A binder for this cytochrome b5 heme-binding domain-containing protein has a mixed surface to satisfy. The site combines loops bearing aromatic rings, a proline and a methionine with helices carrying both hydrophobic and charged side chains. The problem is to cover the greasy groups without leaving polar ones buried and unpaired.

The target sequence is: MAAQGIADAVQAYTGLSPAAAFTVGEITLEQLRAYDGKDPAKSILIAIRGQVYDVSRGRLFYGPQGPYSLFAGRDASRALALMSFDLNDLTGDLEGLSPDELEVLQDWEEKFKERYPVVGHLPGENGTAGAQPDHEAEKA

The starting binder is this nanobody: QLQLVESGGGLVQAGGSMRLSCAASRNVEYWAVGWHRQAPGKQRELVAKILGELTRYADSVKGRFTISRDNTKNTVYLQMNSLKVEDTAVYYCAAIFSLTLRRYWGQGTQVTVSS

The predicted pose of the binder on its target:
Amino acid sequence: MAAQGIADAVQAYTGLSPAAAFTVGEITLEQLRAYDGKDPAKSILIAIRGQVYDVSRGRLFYGPQGPYSLFAGRDASRALALMSFDLNDLTGDLEGLSPDELEVLQDWEEKFKERYPVVGHLPGENGTAGAQPDHEAEKA
Amino acid sequence: QLQLVESGGGLVQAGGSMRLSCAASRNVEYWAVGWHRQAPGKQRELVAKILGELTRYADSVKGRFTISRDNTKNTVYLQMNSLKVEDTAVYYCAAIFSLTLRRYWGQGTQVTVSS
């Protein structure tokens, strides 16, 4: 009963079965571009402030025909803070943003965490090992 | 092509309220829609935006203005309360859709706040 209740809650939150939970771990911006919704066999991913969200259950919004398709497969941090569809704002660079713009970004992050699972992170966000050999596949 | 028509402007005394409407020629449910204003001798500035469930306001209007959307009427509203003389401007509706990246503007509606 408790295990099934947790499984049901995970499925409702993520849209995924617990037995098939998806994760990508550390992912570069180049790799992220493959998750832009154009390939129906792949999840749709968006990076926000270093965290990578699986927005596949929001395909009506973030898929190729959706109103927010611009953000799919991209770092949307600056664009969300500015509520901008300018392609130049599809970057994680937050330099020059006002406190109010950063608050808008935080509001977007809260909405994304409420609706979409975090499935990975951009390089440099979780334990970048600066002294390790280059054979670590997740290093940029 | 999208046509935007603003209405609801006019003369109002300071401290008063006014609601602007932006009627779209088609459904804008999935569009980013905003209100901008241009006071005499000033550059056009963002007043409020709505994108998805989130809204953003210029500091000068926070707590006084509210942007909202009625998708059954293809209309976006700007409720303006506690109006000040410095709110006097031509108010423009703007909309953009990420697939086209083309921004569409209305013709504007004059709001004049008298003391």
């Amino acid at each position: 009963m408790a295990a099934q209740g947790i499984a049901d809650a995970v499925q409702a939150y993520t849209g995924l079965s617990p037995a098939a939970a998806f994760t990508v771990g550390e992912i570069t911006l180049e790799q992220l571009r493959a998750y832009d919704g154009k390939d129906p066999a792949k999840s749709i991913l968006i990076a926000i402030r270093g965290q990578v969200y699986d927005v596949s259950r929001g395909r009506l919004f973030y898929g190729p025909q959706g109103p927010y398709s611009l953000f799919a497969g991209r770092d949307a941090s600056r664009a969300l803070a500015l509520m901008s569809f300018d392609l130049n704002d599809l970057t994680g660079d937050l330099e020059g943003l006002s406190p109010d713009e950063l608050e808008v970004l935080q509001d977007w992050e809260e909405k994304f965490k409420e609706r979409y699972p975090v499935v990975g992170h951009l390089p440099g966000e979780n334990g970048t090992a600066g002294a390790q050999p280059d054979h670590e596949a997740e290093k940029a | 092509q999208l046509q935007l028509v603003e209405s609801g402007g006019g003369l109002v005394q300071a401290g008063g309220s006014m609601r602007l409407s932006c009627a779209a020629s088609r459904n804008v449910e999935y569009w980013a829609v905003g209100w901008h204003r241009q006071a005499p001798g000033k550059q056009r500035e963002l007043v409020a935006k709505i994108l998805g469930e989130l809204t953003r306001y210029a500091d000068s209007v926070k707590g006084r203005f509210t942007i909202s959307r009625d998708n059954t009427k293809n209309t976006v509203y700007l409720q303006m309360n506690s109006l000040k003389v410095e709110d006097t401007a031509v108010y423009y509706c703007a909309a953009i859709f990420s697939l086209t990246l083309r921004r569409y503007w209305g013709q504007g509606t004059q709001v004049t706040v008298s003391s």

All structures and binding outcomes here come from computation, with no laboratory measurement behind them. Numbering runs sequentially along each chain and follows no antibody scheme. Every swap is made in the binder, and each design is built on and compared with the incumbent, the best design so far.

What does L51Y/R56Y do in CDR2? Computed binding goes down sharply, so the start remains the incumbent. There, binder L51 lies against target Y68, M83, F85 and W108, while binder R56 touches target M83 and V104 and forms a salt bridge with E101. The variant cannot be placed reliably on the target. Two added rings may crowd the interface, but this design cannot separate their effects.

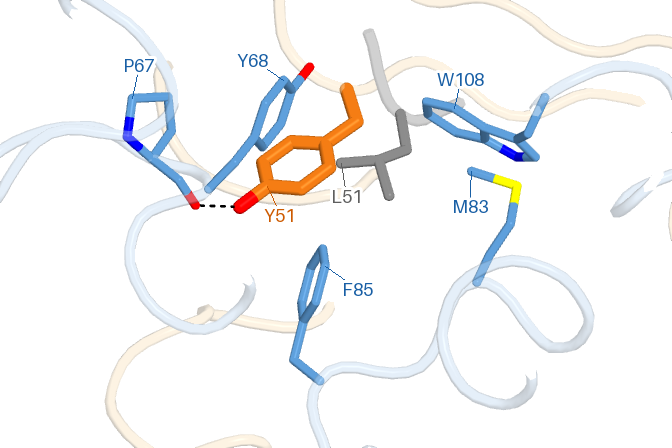
L51Y is shown near target Y68, M83, F85 and W108, with the old side chain gray, the new one orange and target residues blue. Dashes in these pictures mark polar contacts in a single prediction; only those that persist from model to model count as bonds in the text.

How does A32I/G52E fare? Computed binding goes up by a wide margin, and both swaps are carried forward. In CDR1, isoleucine keeps alanine's contact with target F85 and adds S84. In CDR2, glycine offers target Y68 only a backbone hydrogen bond, whereas glutamate both hydrogen-bonds to it and rests against it. Fuller packing plausibly outweighs the contacts that binder L51 and L54 lose with the target helix, though neither swap can be credited alone.

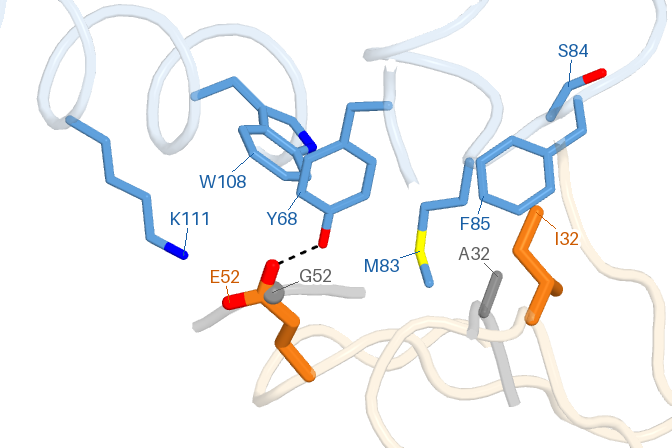
A32I/G52E is shown with target Y68, M83, S84 and F85.

Does E53D matter in CDR2? Computed binding holds about level, and the incumbent stays. The shorter acid gives up a salt bridge with target K111 and only grazes that residue, suggesting that this charge pair contributes little.

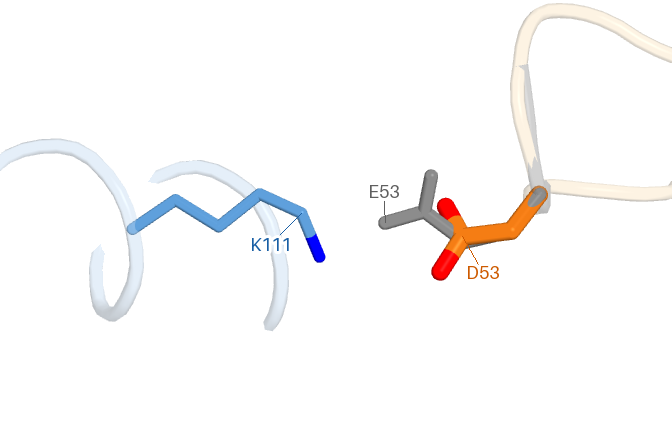
E53D is shown beside target K111.

What about the same shortening next door, E52D? Computed binding goes down, so glutamate is kept. Aspartate trades the hydrogen bond and packing with target Y68 for a salt bridge with K111. Binder L51 and L54 regain helix contacts, but L54 and R56 leave target M83. Reaching the tyrosine seems worth more than pairing with the lysine.

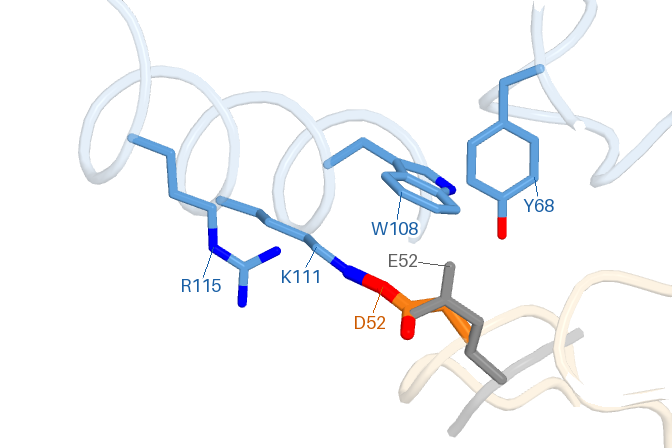
E52D is shown among target Y68, W108, K111 and R115.

What follows from Y30M/L101V? Computed binding goes far down, and neither swap is retained. In CDR1, methionine keeps tyrosine's contacts with target F61 and P67 and adds Y68. In CDR3, leucine reaches target F85 and L87, while valine finds no lasting partner. Losing the aromatic ring, the leucine's reach or both could be responsible.

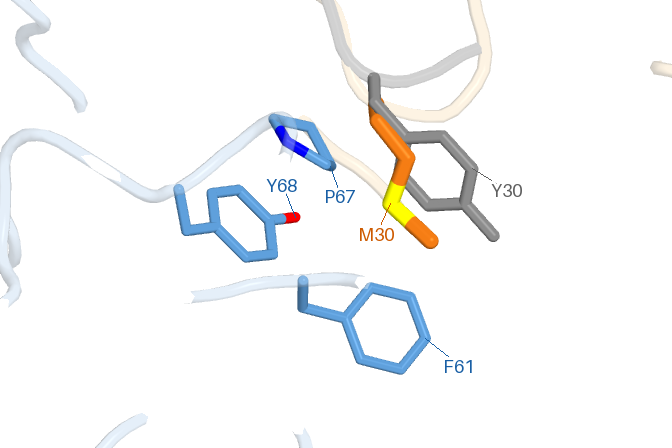
Y30M is shown with target F61, P67 and Y68.

How does the interface respond to I50W in CDR2? Computed binding goes down, leaving the incumbent in place. Either side chain merely brushes target M83. Other binder residues gain contacts with target Y68 and W108, while binder L54 loses target M83. These shifts do not clearly explain the decline.

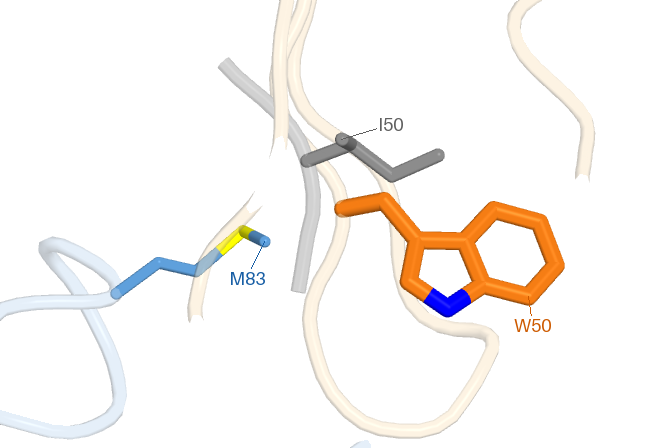
I50W is shown beside target M83.

What happens with K49L, also in CDR2? Computed binding goes down steeply, and lysine stays. Binder K49 lies along target M83 and hydrogen-bonds to the backbone of L82 and M83. A leucine side chain cannot donate such bonds, which may be why the variant has no dependable modelled position on the target.

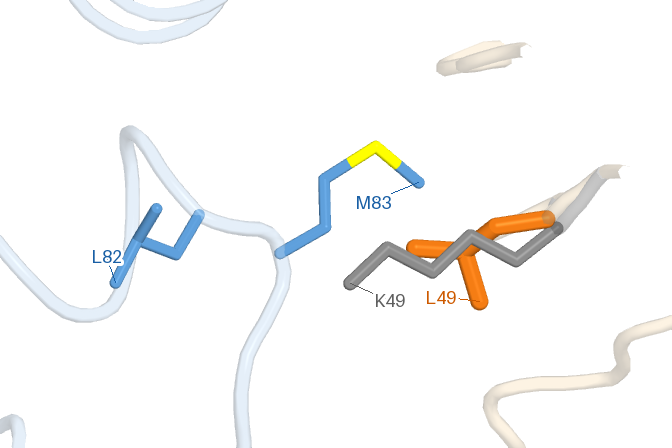
K49L is shown near target L82 and M83, with the variant laid onto the earlier design's pose.

What does R56Y do on its own? Computed binding is essentially unchanged, so arginine remains. Tyrosine touches target E101 but gives up the salt bridge and the M83 contact, while neighbouring contacts rearrange. The bridge therefore looks dispensable. This also points to L51Y as the likelier problem in L51Y/R56Y, although the incumbent has since changed.

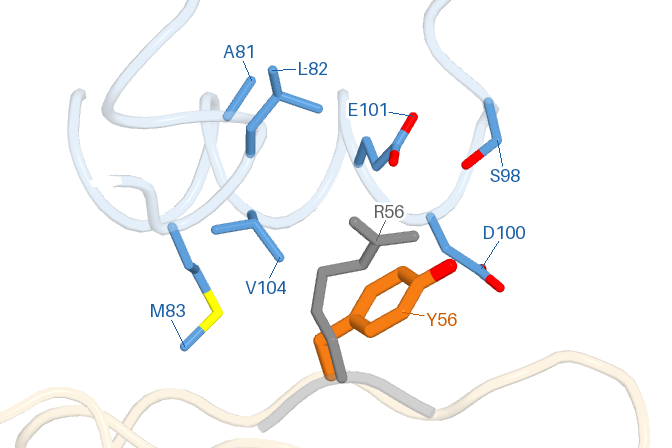
R56Y is shown among target L82, M83, D100, E101 and V104.

Where does L54R in CDR2 lead? Computed binding goes up, making this design the incumbent. Arginine preserves leucine's contacts with target M83 and W108, despite bringing a positive charge near target K111. Its long chain can pack while its tip stays hydrated, and the nearby target acids may suit it, but the contacts alone do not explain the gain.

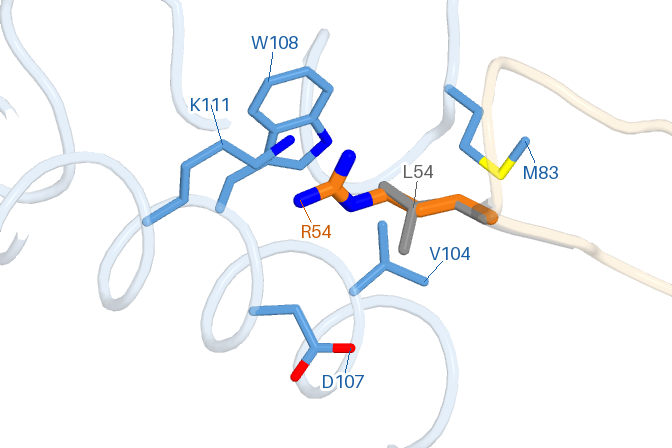
L54R is shown with target M83, D107, W108 and K111.

How does Y30H compare? With histidine, computed binding goes down, and the swap is dropped. The smaller ring still meets target F61 and P67 and adds a hydrogen bond to Y68, while binder R56 loses target M83. Tyrosine's broader ring may cover this hydrophobic patch better, and a new hydrogen bond need not repay the cost of shedding water.

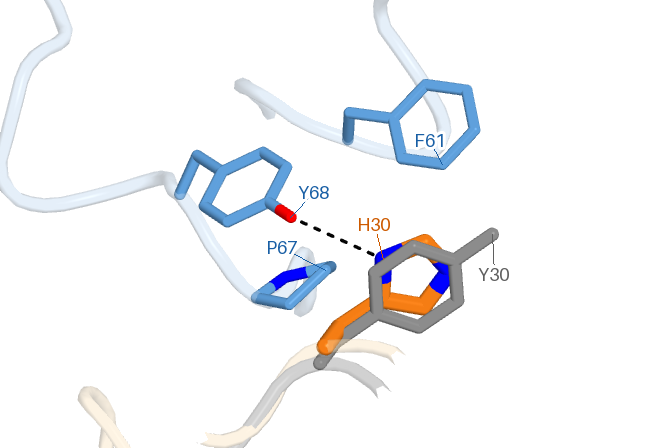
Y30H is shown against target F61, P67 and Y68.

What is the effect of I32A/F97M? Computed binding goes down, and the incumbent stands. Alanine retains target F85 but loses S84. In CDR3, methionine settles against target P67, which phenylalanine only skims, and binder I96 and S98 gain contacts too. The smaller side chain at position 32 may leave a gap, although the paired swaps prevent a firm assignment.

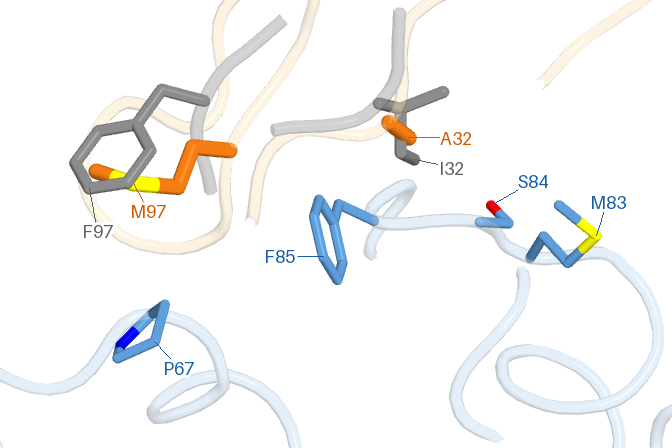
I32A/F97M is shown with target P67, M83, S84 and F85.

And I32W/S98L? Computed binding goes down heavily, so both swaps are discarded. In the incumbent, I32 sits against target S84 and F85, and S98 in CDR3 touches target F85 and hydrogen-bonds to the P67 backbone. No trustworthy bound arrangement emerges for the variant. Excess bulk at either position or loss of the serine hydroxyl could account for that.

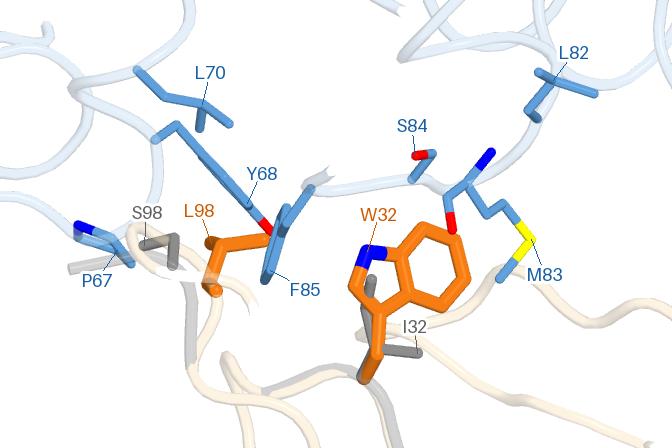
I32W/S98L is shown near target P67, Y68, S84 and F85, with the variant laid onto the earlier design's pose.

What comes of R56L? Computed binding goes up strongly, and leucine joins the incumbent. The salt bridge with target E101 disappears, but leucine still contacts target M83, E101 and V104 and adds L82 and D100. Binder Y30 also gains target Y68, and binder L51 takes up a contact with target M83 as binder R54 loses one. A compact, branched hydrophobe apparently fits here better than either arginine or tyrosine.

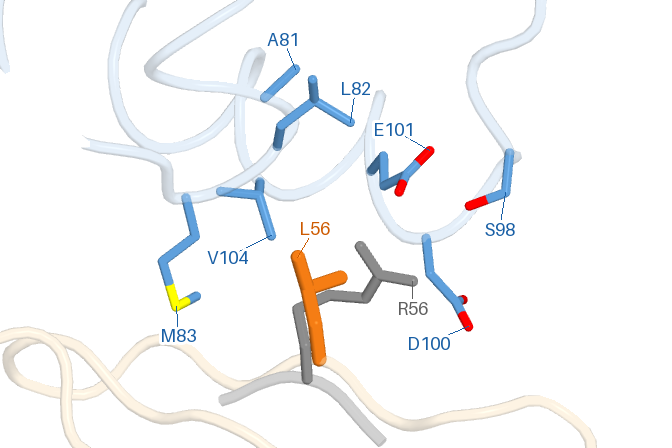
R56L is shown among target L82, M83, D100, E101 and V104.

How does R54V/L99V perform? Computed binding goes down a long way, and neither valine is kept. In the current incumbent, R54 forms a salt bridge with target D107 and leans on W108, whereas valine touches target M83 and W108 with no charge to offer. In CDR3, shortening L99 leaves only glancing contact with target Q65 and G66. Either loss may matter, as may binder D59 approaching the similarly charged target D100.

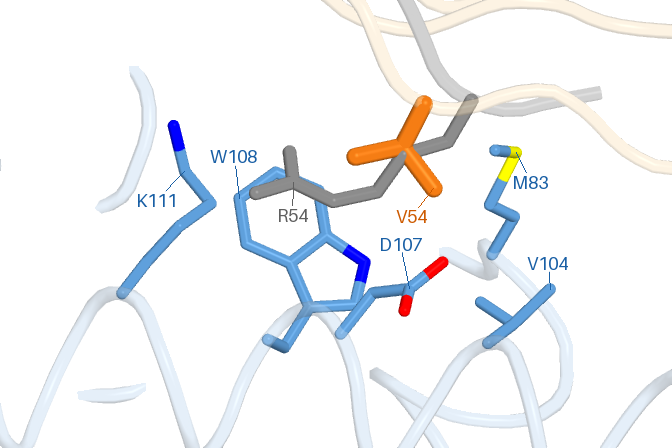
R54V is shown with target M83, D107, W108 and K111.

What does E52I change? Computed binding goes down sharply, so glutamate stays. Isoleucine still rests on target Y68 but loses the hydrogen bond, and binder L51 slips away from target M83. Taken with the glycine and aspartate designs, this suggests that position 52 needs both reach and a polar tip.

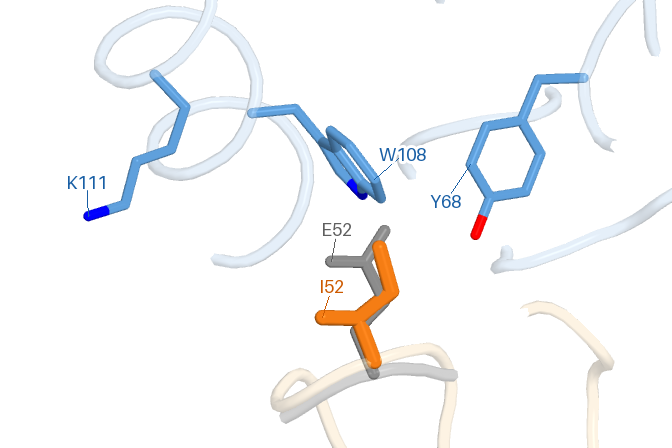
E52I is shown near target Y68, W108 and K111.

What is the result of I50Y? Computed binding goes down, and isoleucine is retained. Both side chains hardly meet target M83, yet binder Y30, L51 and F97 lose contacts with target Y68, M83 and P67, respectively, while binder R54 gains target M83. As with tryptophan, a large ring here may act indirectly by shifting the binder's loops.

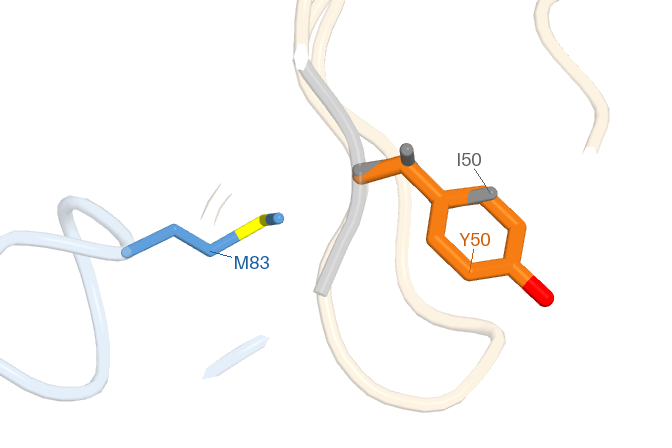
I50Y is shown beside target M83.

Does S98N make a difference? Computed binding stays about the same, and the incumbent keeps serine. Asparagine preserves the contact with target F85 and the bond to the P67 backbone. It adds hydrogen bonds to target S69 and the G66 backbone, plus packing against P67 and L70. The cost of burying its amide may offset these extra contacts.

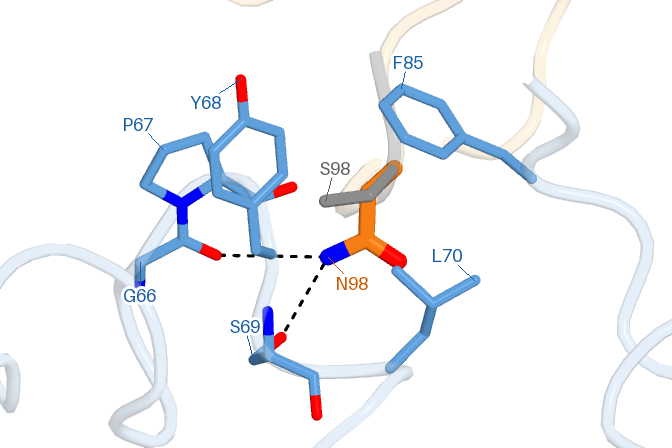
S98N is shown with target G66, P67, S69, L70 and F85.

The best design overall carries A32I/G52E/L54R/R56L, with computed binding far above that of the start and a confidently modelled interface. Its sequence is: QLQLVESGGGLVQAGGSMRLSCAASRNVEYWIVGWHRQAPGKQRELVAKILEERTLYADSVKGRFTISRDNTKNTVYLQMNSLKVEDTAVYYCAAIFSLTLRRYWGQGTQVTVSS

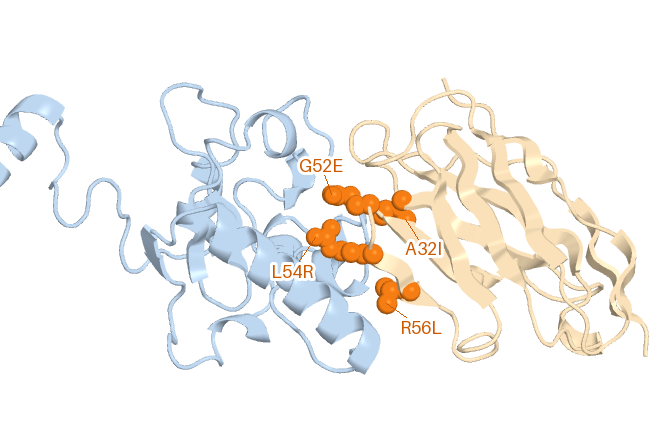
The whole final complex is shown with the target pale blue, the binder pale orange and side chains that differ from the start as orange spheres.

For this target, the predictions favor close hydrophobic packing supported by well-placed hydrogen bonds. Single swaps support lysine at binder position 49 for the target L82 and M83 backbone, glutamate at 52 for target Y68, and leucine at 56 for the patch around target M83 and V104. They also favor tyrosine at 30 over target F61 and P67, and arginine at 54 beside target D107 and W108. Paired swaps suggest, less firmly, keeping isoleucine at 32 and leucine at 51, 99 and 101. Binder position 53 accepts either acid, and 98 accepts serine or asparagine.

The predictions disfavor large aromatic rings at binder position 50, a shorter acid at 52, and hydrophobic replacements for the hydrogen-bonding side chains at 49 and 52. They also caution against choosing a swap simply because it adds contacts or a salt bridge, since the fit of the whole side chain appears to matter more.